# Substitutions in an antibody Fv against a Vibrio HPt domain-containing protein

Target, an HPt domain-containing protein from Vibrio: MINFDVLNTYMDNDVDLIVTVFSTYLEDHTSDIERIDELYASRCWSELYLLAHSLKGILESFGEDTAVIAFQRIEEKTRNDTAPDSSDIAIVTKELAAINQQIFAYLKNMQ

Starting Fv, numbered sequentially along each chain: VH: QVQLVQSGAEVKKPGASVKVSCKASGYIFTKALINWVRQAPGQGLEWMGDIDPKDGTAQYDKKFQGRVTMTRDTSISTAYMELSRLRSDDTAVYYCARSYIFDGSHFPIHVWGQGTTVTVSS VL: DIQMTQSPSFLSASVGDRVTITCRASQGRKYGLAWYQQKPEKAPKRLIYAGSFLTSGVPSRFSGSGSGTEFTLTISSLQPEDFATYYCQQVFGTTTTFGQGTKLEIK

Folding the sequences together gives this model.
Amino acid sequence: MINFDVLNTYMDNDVDLIVTVFSTYLEDHTSDIERIDELYASRCWSELYLLAHSLKGILESFGEDTAVIAFQRIEEKTRNDTAPDSSDIAIVTKELAAINQQIFAYLKNMQ
Amino acid sequence: QVQLVQSGAEVKKPGASVKVSCKASGYIFTKALINWVRQAPGQGLEWMGDIDPKDGTAQYDKKFQGRVTMTRDTSISTAYMELSRLRSDDTAVYYCARSYIFDGSHFPIHVWGQGTTVTVSS
Amino acid sequence: DIQMTQSPSFLSASVGDRVTITCRASQGRKYGLAWYQQKPEKAPKRLIYAGSFLTSGVPSRFSGSGSGTEFTLTISSLQPEDFATYYCQQVFGTTTTFGQGTKLEIK
């Protein structure tokens, strides 16, 4: 889940920036849940590593700490050409869905 | 309040250099880009380049490559633009302007400085 | 580099008129598009960000629309203070370009 206190501090309480960042996130990352599932099923560890690394960095800026920890474990496994635990895949896909809903609700309230 | 305050007007001769300063306040200086944009009299806005204050990495429009240097001093939250080998057609108002980076992408300018007039005349 | 076409370059209109200014870019994204108003001897002021969101304090008669590579600024009922020059900016990746400007004058 997004930590709005951490997010607001990181973004200098700039609502216009948050709207822009959230809009960009949805355009670029809404489909990442499906891509994670595809990469995991096809055992594409190098691509899954890059995606996990990218999403971990983004979610850290949102103050998120559940998916971030699971992505760190996914990174460690995929960096070593090893399958991640399926429980960590389930954690990140569930949390990304919740994060997408938080962002949708935030943006809806701005328009 | 985010604010960018620029140094005062300059009068220069052809062949000289000018260095314009831009002091930032109201935000964490290293979290956003500083752009430099100029506007010649009666003309449109012309992007010159930007600098990331976090690491000092700058990029320049090819028109200015080799004549422009963008720097910063994070201890005083100040960005600088230096333009060398000045010509009369470098006469313009020079703006610093803040924009954000997110996920490797740059974003449009959010906040503008008040502008610095540079006049180049013999 | 982004190729940018802003139209019209000049627009003559009366108080109360509805006006439309268009920007087309060779590459573009909605969140990378902003609109600025500039009055003589003043810095530009952002009106619209992320293609369609109003900057705080900007009157609701201003609106932005469009997607992809074509975007529009609309002023629904011109006021005397709206006579100015308008610019769009497109940012795509790390590349940025301004439109050429539209000078909006009193008819």

All structures and binding outcomes here were computed, and only experiments could confirm them.

## 1. L:A50D and L:T55I

Against the starting design, the first incumbent, L:A50D with L:T55I likely lost on binding. (L: and H: mark the binder's light and heavy chains; target residues have no prefix.) In CDR-L2, L:D50 settled against T20 and L:I55 against D16, where the old residues had only brushed the target. However, L:Y49 lost its hydrogen bond to D16, L:R46 stopped packing there, and the H:R98 salt bridge moved from D14 to D12. Disruption around D16 may have outweighed the added packing, though neither substitution could be blamed alone.

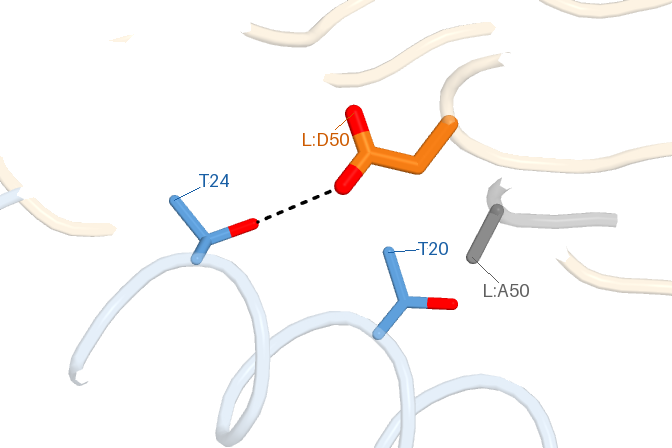
L:A50D near target T20 and T24, with the old side chain gray, the new one orange and target residues blue. Each close-up shows one of several predicted models, with close polar atoms joined by dashes; some don't hold up in repeat predictions, and the text doesn't count them.

## 2. L:R29Y

The computed outcome for L:R29Y was negative for binding relative to the incumbent. This CDR-L1 arginine had rested against E27 and formed salt bridges with E27 and D28. The tyrosine could not be placed reliably, but losing a positive charge beside this acidic pair was a plausible cause.

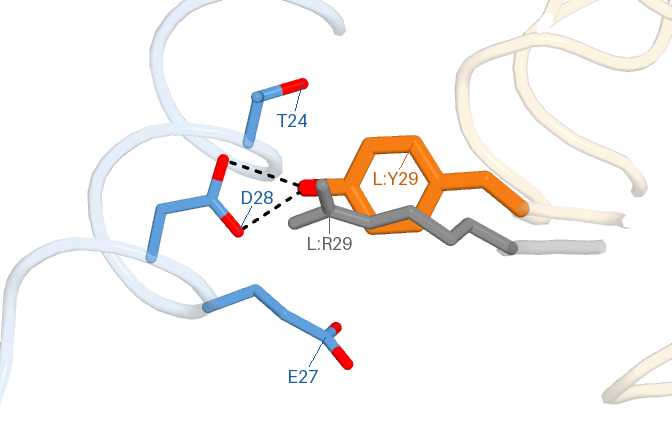
L:R29Y with target T24, E27 and D28.

## 3. L:Y49R

In the L:Y49R mutant, the predicted hold on the target was far weaker than the incumbent's. The framework tyrosine had hydrogen-bonded to D16 while lying against D16 and V19. Arginine might seem a natural partner for aspartate, yet it had no well-defined modelled position. Its charge apparently could not replace a rigid ring carrying a well-placed hydroxyl.

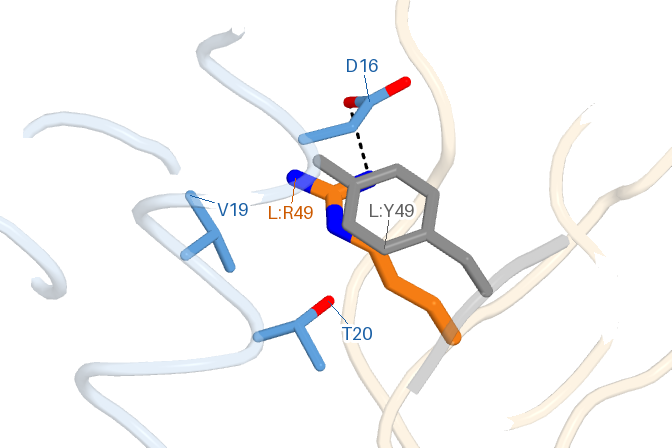
L:Y49R with target D16, V19 and T20.

## 4. H:F107L

With H:F107L present, the binder's hold was expected to tighten, and this mutant became the incumbent. The CDR-H3 phenylalanine had touched T20 and T24, whereas leucine kept only T20. Meanwhile, H:F102 gained packing against T24 and Y25, and H:Y100 gained a hydrogen bond to D12. The smaller side chain probably let its loop neighbours fit the target better.

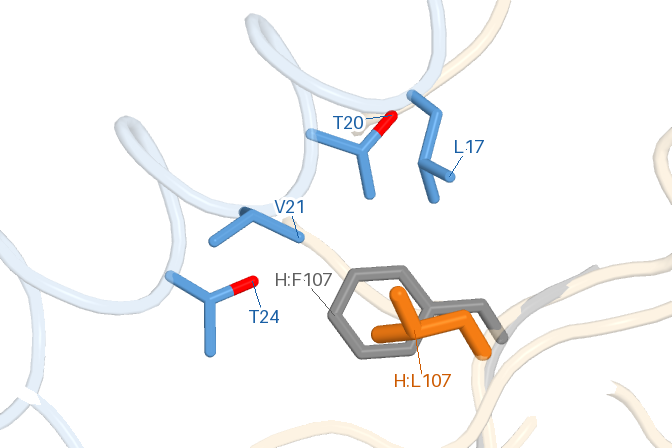
H:F107L with target L17, T20, V21 and T24.

## 5. L:Y31D

The L:Y31D mutant was predicted to bind less avidly than the incumbent. The CDR-L1 tyrosine had leaned on T24 and E27. Aspartate fitted against S23 and T24 and hydrogen-bonded to T24, but it also brought a negative charge close to E27. That repulsion may have cost more than the new bond returned.

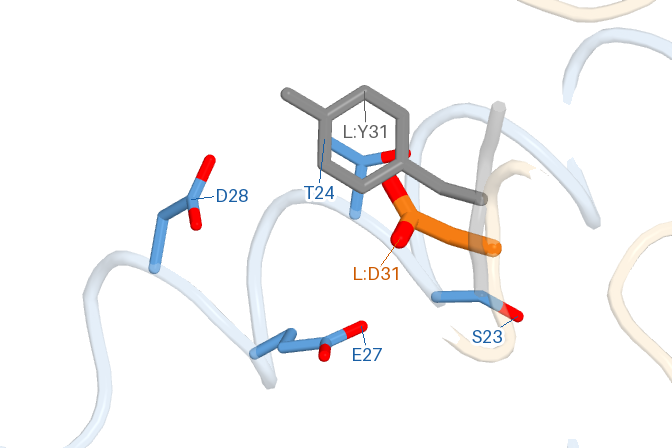
L:Y31D with target S23, T24, E27 and D28.

## 6. L:Y31S

As modelled, the L:Y31S mutant engaged the target far more strongly than the incumbent did, and the substitution was carried forward with H:F107L. Like aspartate, serine sat against S23 and T24 and hydrogen-bonded to T24. It also formed side-chain and backbone hydrogen bonds with E27, where tyrosine had offered only packing. The comparison suggested that this stretch of helix suited a small, uncharged hydrogen-bond donor.

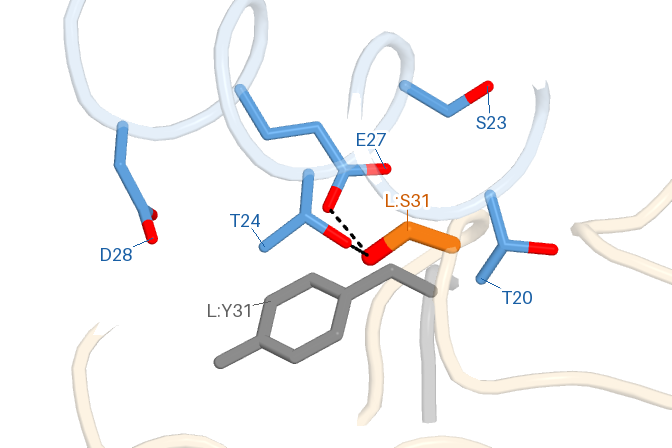
L:Y31S with target T20, S23, T24, E27 and D28.

## 7. L:S31Y and L:F53Y

Against the incumbent, L:S31Y with L:F53Y lost heavily on predicted binding. Restoring L:Y31 removed the serine's hydrogen bonds, and E27 also lost its salt bridge with L:R29 and its backbone hydrogen bond with L:K30. In CDR-L2, L:Y53 touched V19, M110 and Q111, just as phenylalanine had. Mutant 6 pointed to the reversal as the probable main cause, leaving the effect of L:F53Y unresolved.

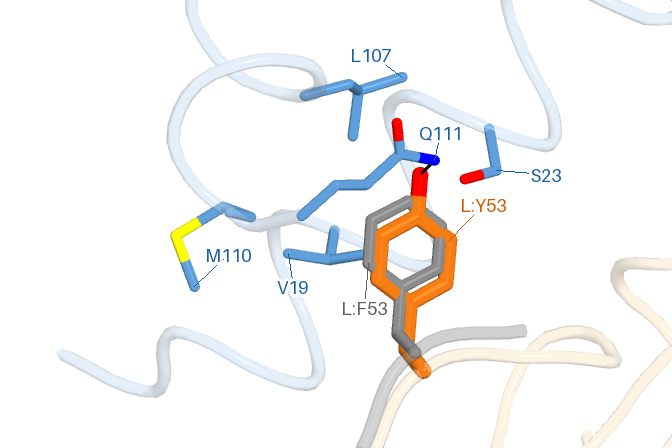
L:F53Y with target V19, S23, L107, M110 and Q111.

## 8. H:Y100H

The computed outcome for H:Y100H was essentially flat for binding, so the incumbent stayed. In CDR-H3, histidine preserved the tyrosine's packing against L17 but gave up its hydrogen bond to D12. That bond seemed to add little, as often happens when water can satisfy the same polar groups.

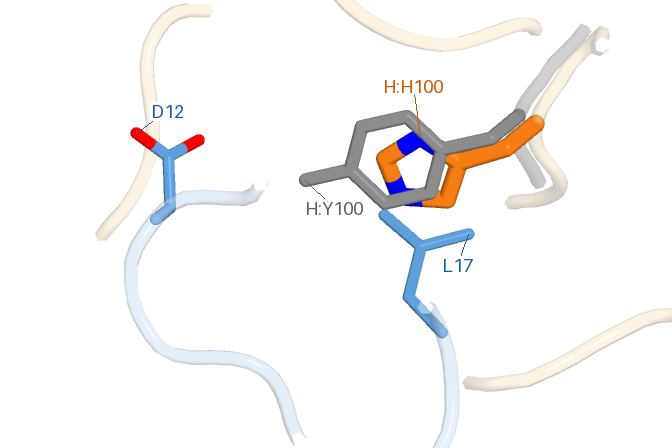
H:Y100H with target D12 and L17.

## 9. H:I28T

In the H:I28T mutant, the predicted hold was about the same as the incumbent's, and the substitution was not kept. Neither isoleucine nor threonine made lasting contact with the target from this CDR-H1 position, which probably explained why the change in polarity mattered so little.

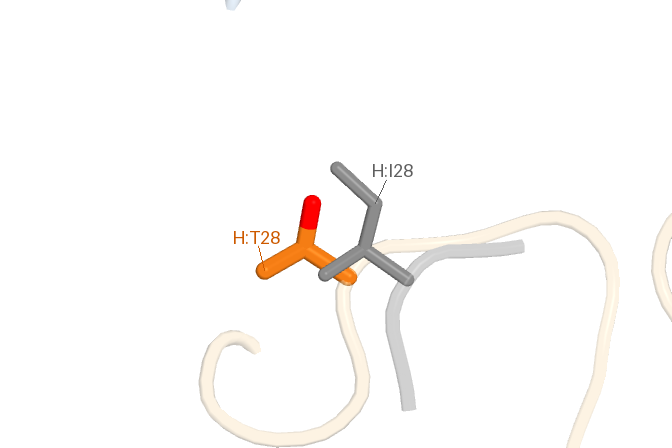
H:I28T, with no target residue close enough to be drawn.

## 10. H:Y100H and H:H110S

With H:Y100H and H:H110S together, the binder's hold was expected to tighten, and both CDR-H3 substitutions entered the incumbent. H:H100 again kept L17 and lost the bond to D12. H:H110 had hydrogen-bonded to D14, whereas H:S110 made no persistent contact. Because H:Y100H alone had been neutral, H:H110S appeared to supply the gain, at least in this pairing. The contacts did not explain why.

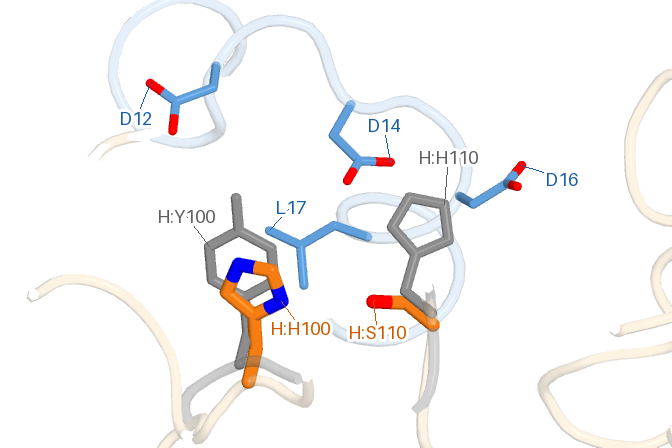
H:Y100H and H:H110S with target D12, D14, D16 and L17.

## 11. H:P108T

The H:P108T mutant was predicted to bind about as well as the incumbent, which remained in place. The CDR-H3 proline had only grazed T20, and threonine found no regular partner on the target. Neither that light touch nor proline's backbone rigidity seemed essential.

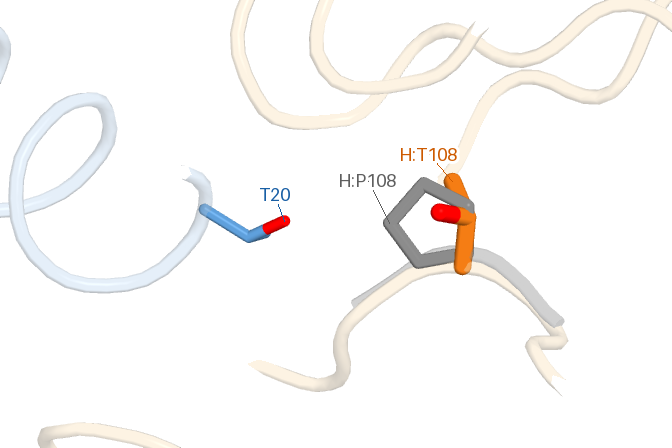
H:P108T with target T20.

## 12. H:D103R

As modelled, the H:D103R mutant engaged the target less strongly than the incumbent did. The CDR-H3 aspartate had sat near the like-charged D28, but it had also hydrogen-bonded to H29 and touched I58. Arginine lay against G57 and I58, losing the H29 bond without forming a salt bridge to D28. H:F102 also exchanged T24 and Y25 for M11, and H:K31 lost its bond to the Y10 backbone. These losses apparently outweighed any relief from repulsion.

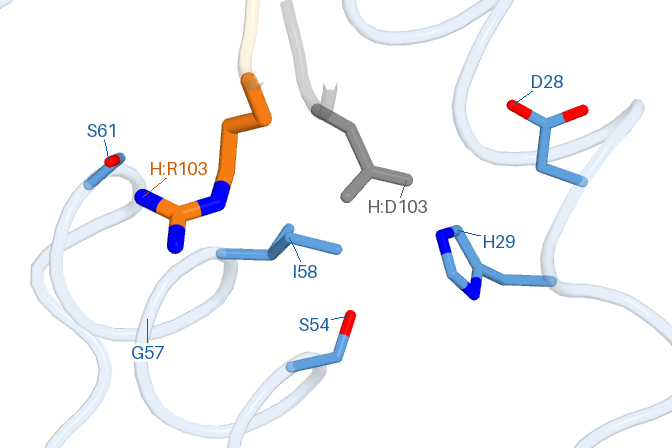
H:D103R with target D28, H29, S54, G57, I58 and S61.

## 13. L:F53A

Against the incumbent, L:F53A lost on predicted binding. The phenylalanine ring had covered a largely hydrophobic target patch formed by V19, L107, M110 and Q111. Alanine scarcely reached V19, and L:R46 also lost its packing against D16. A methyl group was presumably too small to shield the patch from water.

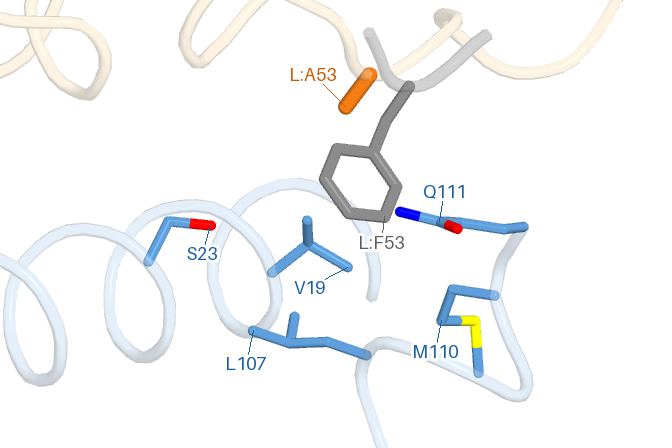
L:F53A with target V19, S23, L107, M110 and Q111.

## 14. H:K31R and H:L107Y

The computed outcome for H:K31R with H:L107Y was negative for binding relative to the incumbent. In CDR-H1, arginine kept the lysine's bond to the Y10 backbone and its salt bridge with D12, adding packing against D12. H:Y107 kept T20 and reached T24, forming a hydrogen bond there, while H:H100 gained one to D14.

However, H:F102 left T24, Y25 and F62 for M11 and S61. A bulky ring at H:107 may have displaced it, consistent with mutant 4, although neither substitution was tested alone.

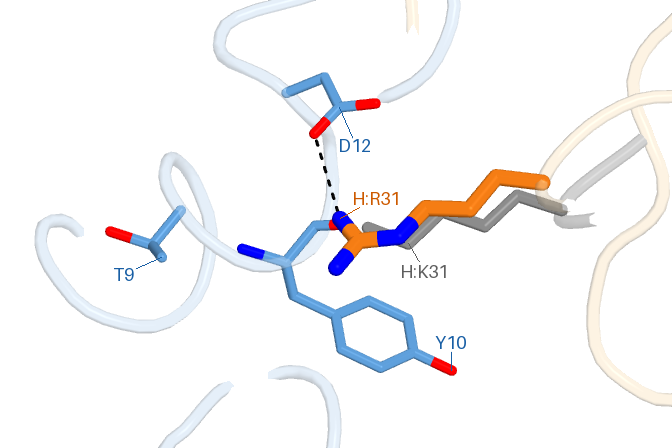
H:K31R with target T9, Y10 and D12.

## 15. H:D103L

In the H:D103L mutant, the predicted hold was weaker than the incumbent's. Leucine removed the like charge near D28 and still touched I58, but could not hydrogen-bond to H29. H:F102 also lost contact with Y25 and I58. Both replacements for H:D103 thus sacrificed the H29 bond and disturbed H:F102, suggesting that the aspartate helped to position its neighbour.

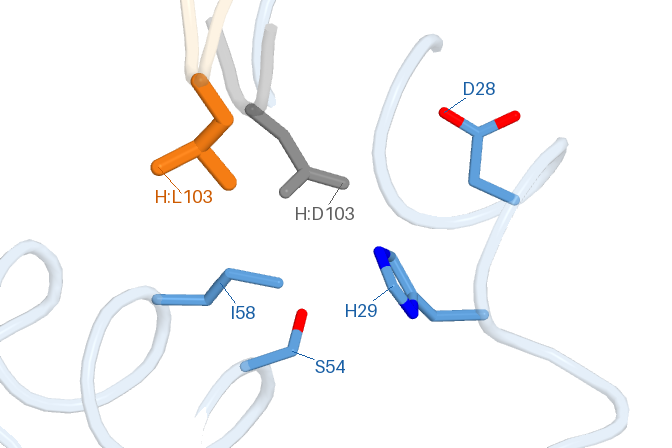
H:D103L with target D28, H29, S54 and I58.

## The best design and what the target wanted

The last incumbent, mutant 10, was the best overall. It carried H:Y100H, H:F107L, H:H110S and L:Y31S, and was predicted to bind far better than the starting design.

Final sequence: VH: QVQLVQSGAEVKKPGASVKVSCKASGYIFTKALINWVRQAPGQGLEWMGDIDPKDGTAQYDKKFQGRVTMTRDTSISTAYMELSRLRSDDTAVYYCARSHIFDGSHLPISVWGQGTTVTVSS VL: DIQMTQSPSFLSASVGDRVTITCRASQGRKSGLAWYQQKPEKAPKRLIYAGSFLTSGVPSRFSGSGSGTEFTLTISSLQPEDFATYYCQQVFGTTTTFGQGTKLEIK

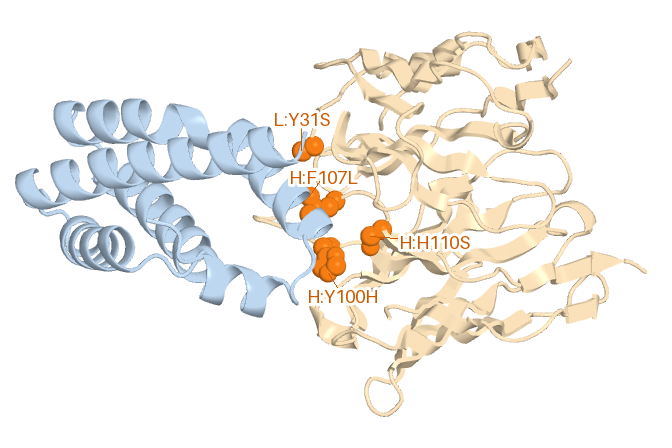
The whole final complex, with the target pale blue, the binder pale orange and side chains that differ from the start as orange spheres.

On the heavy chain, the predictions favored an aromatic H:F102 seated against V21, T24, Y25, I58 and F62. Around it, they preferred a medium-sized hydrophobic leucine at H:107 and an aspartate at H:103 bonded to H29. Either tyrosine or histidine at H:100 could cover L17, and serine was preferred at H:110 alongside H:H100. The positive H:K31 and H:R98 paired with D12 and D14, although the need for those charges went untested.

On the light chain, the predictions favored a small, neutral hydrogen-bond donor at L:31 for T24 and E27, and a positive L:R29 for E27 and D28. They also favored keeping L:Y49, which shared D16 with L:R46, and an aromatic ring at L:53 over the V19 patch.

The changes to avoid, by these predictions, were placing a negative charge beside E27, removing the charge at L:29, stripping the rings from L:49 or L:53, and giving up the H29 bond to relieve a nearby repulsion. Added contacts did not improve predicted binding when they came with disruption around D16 or drew H:F102 away from Y25.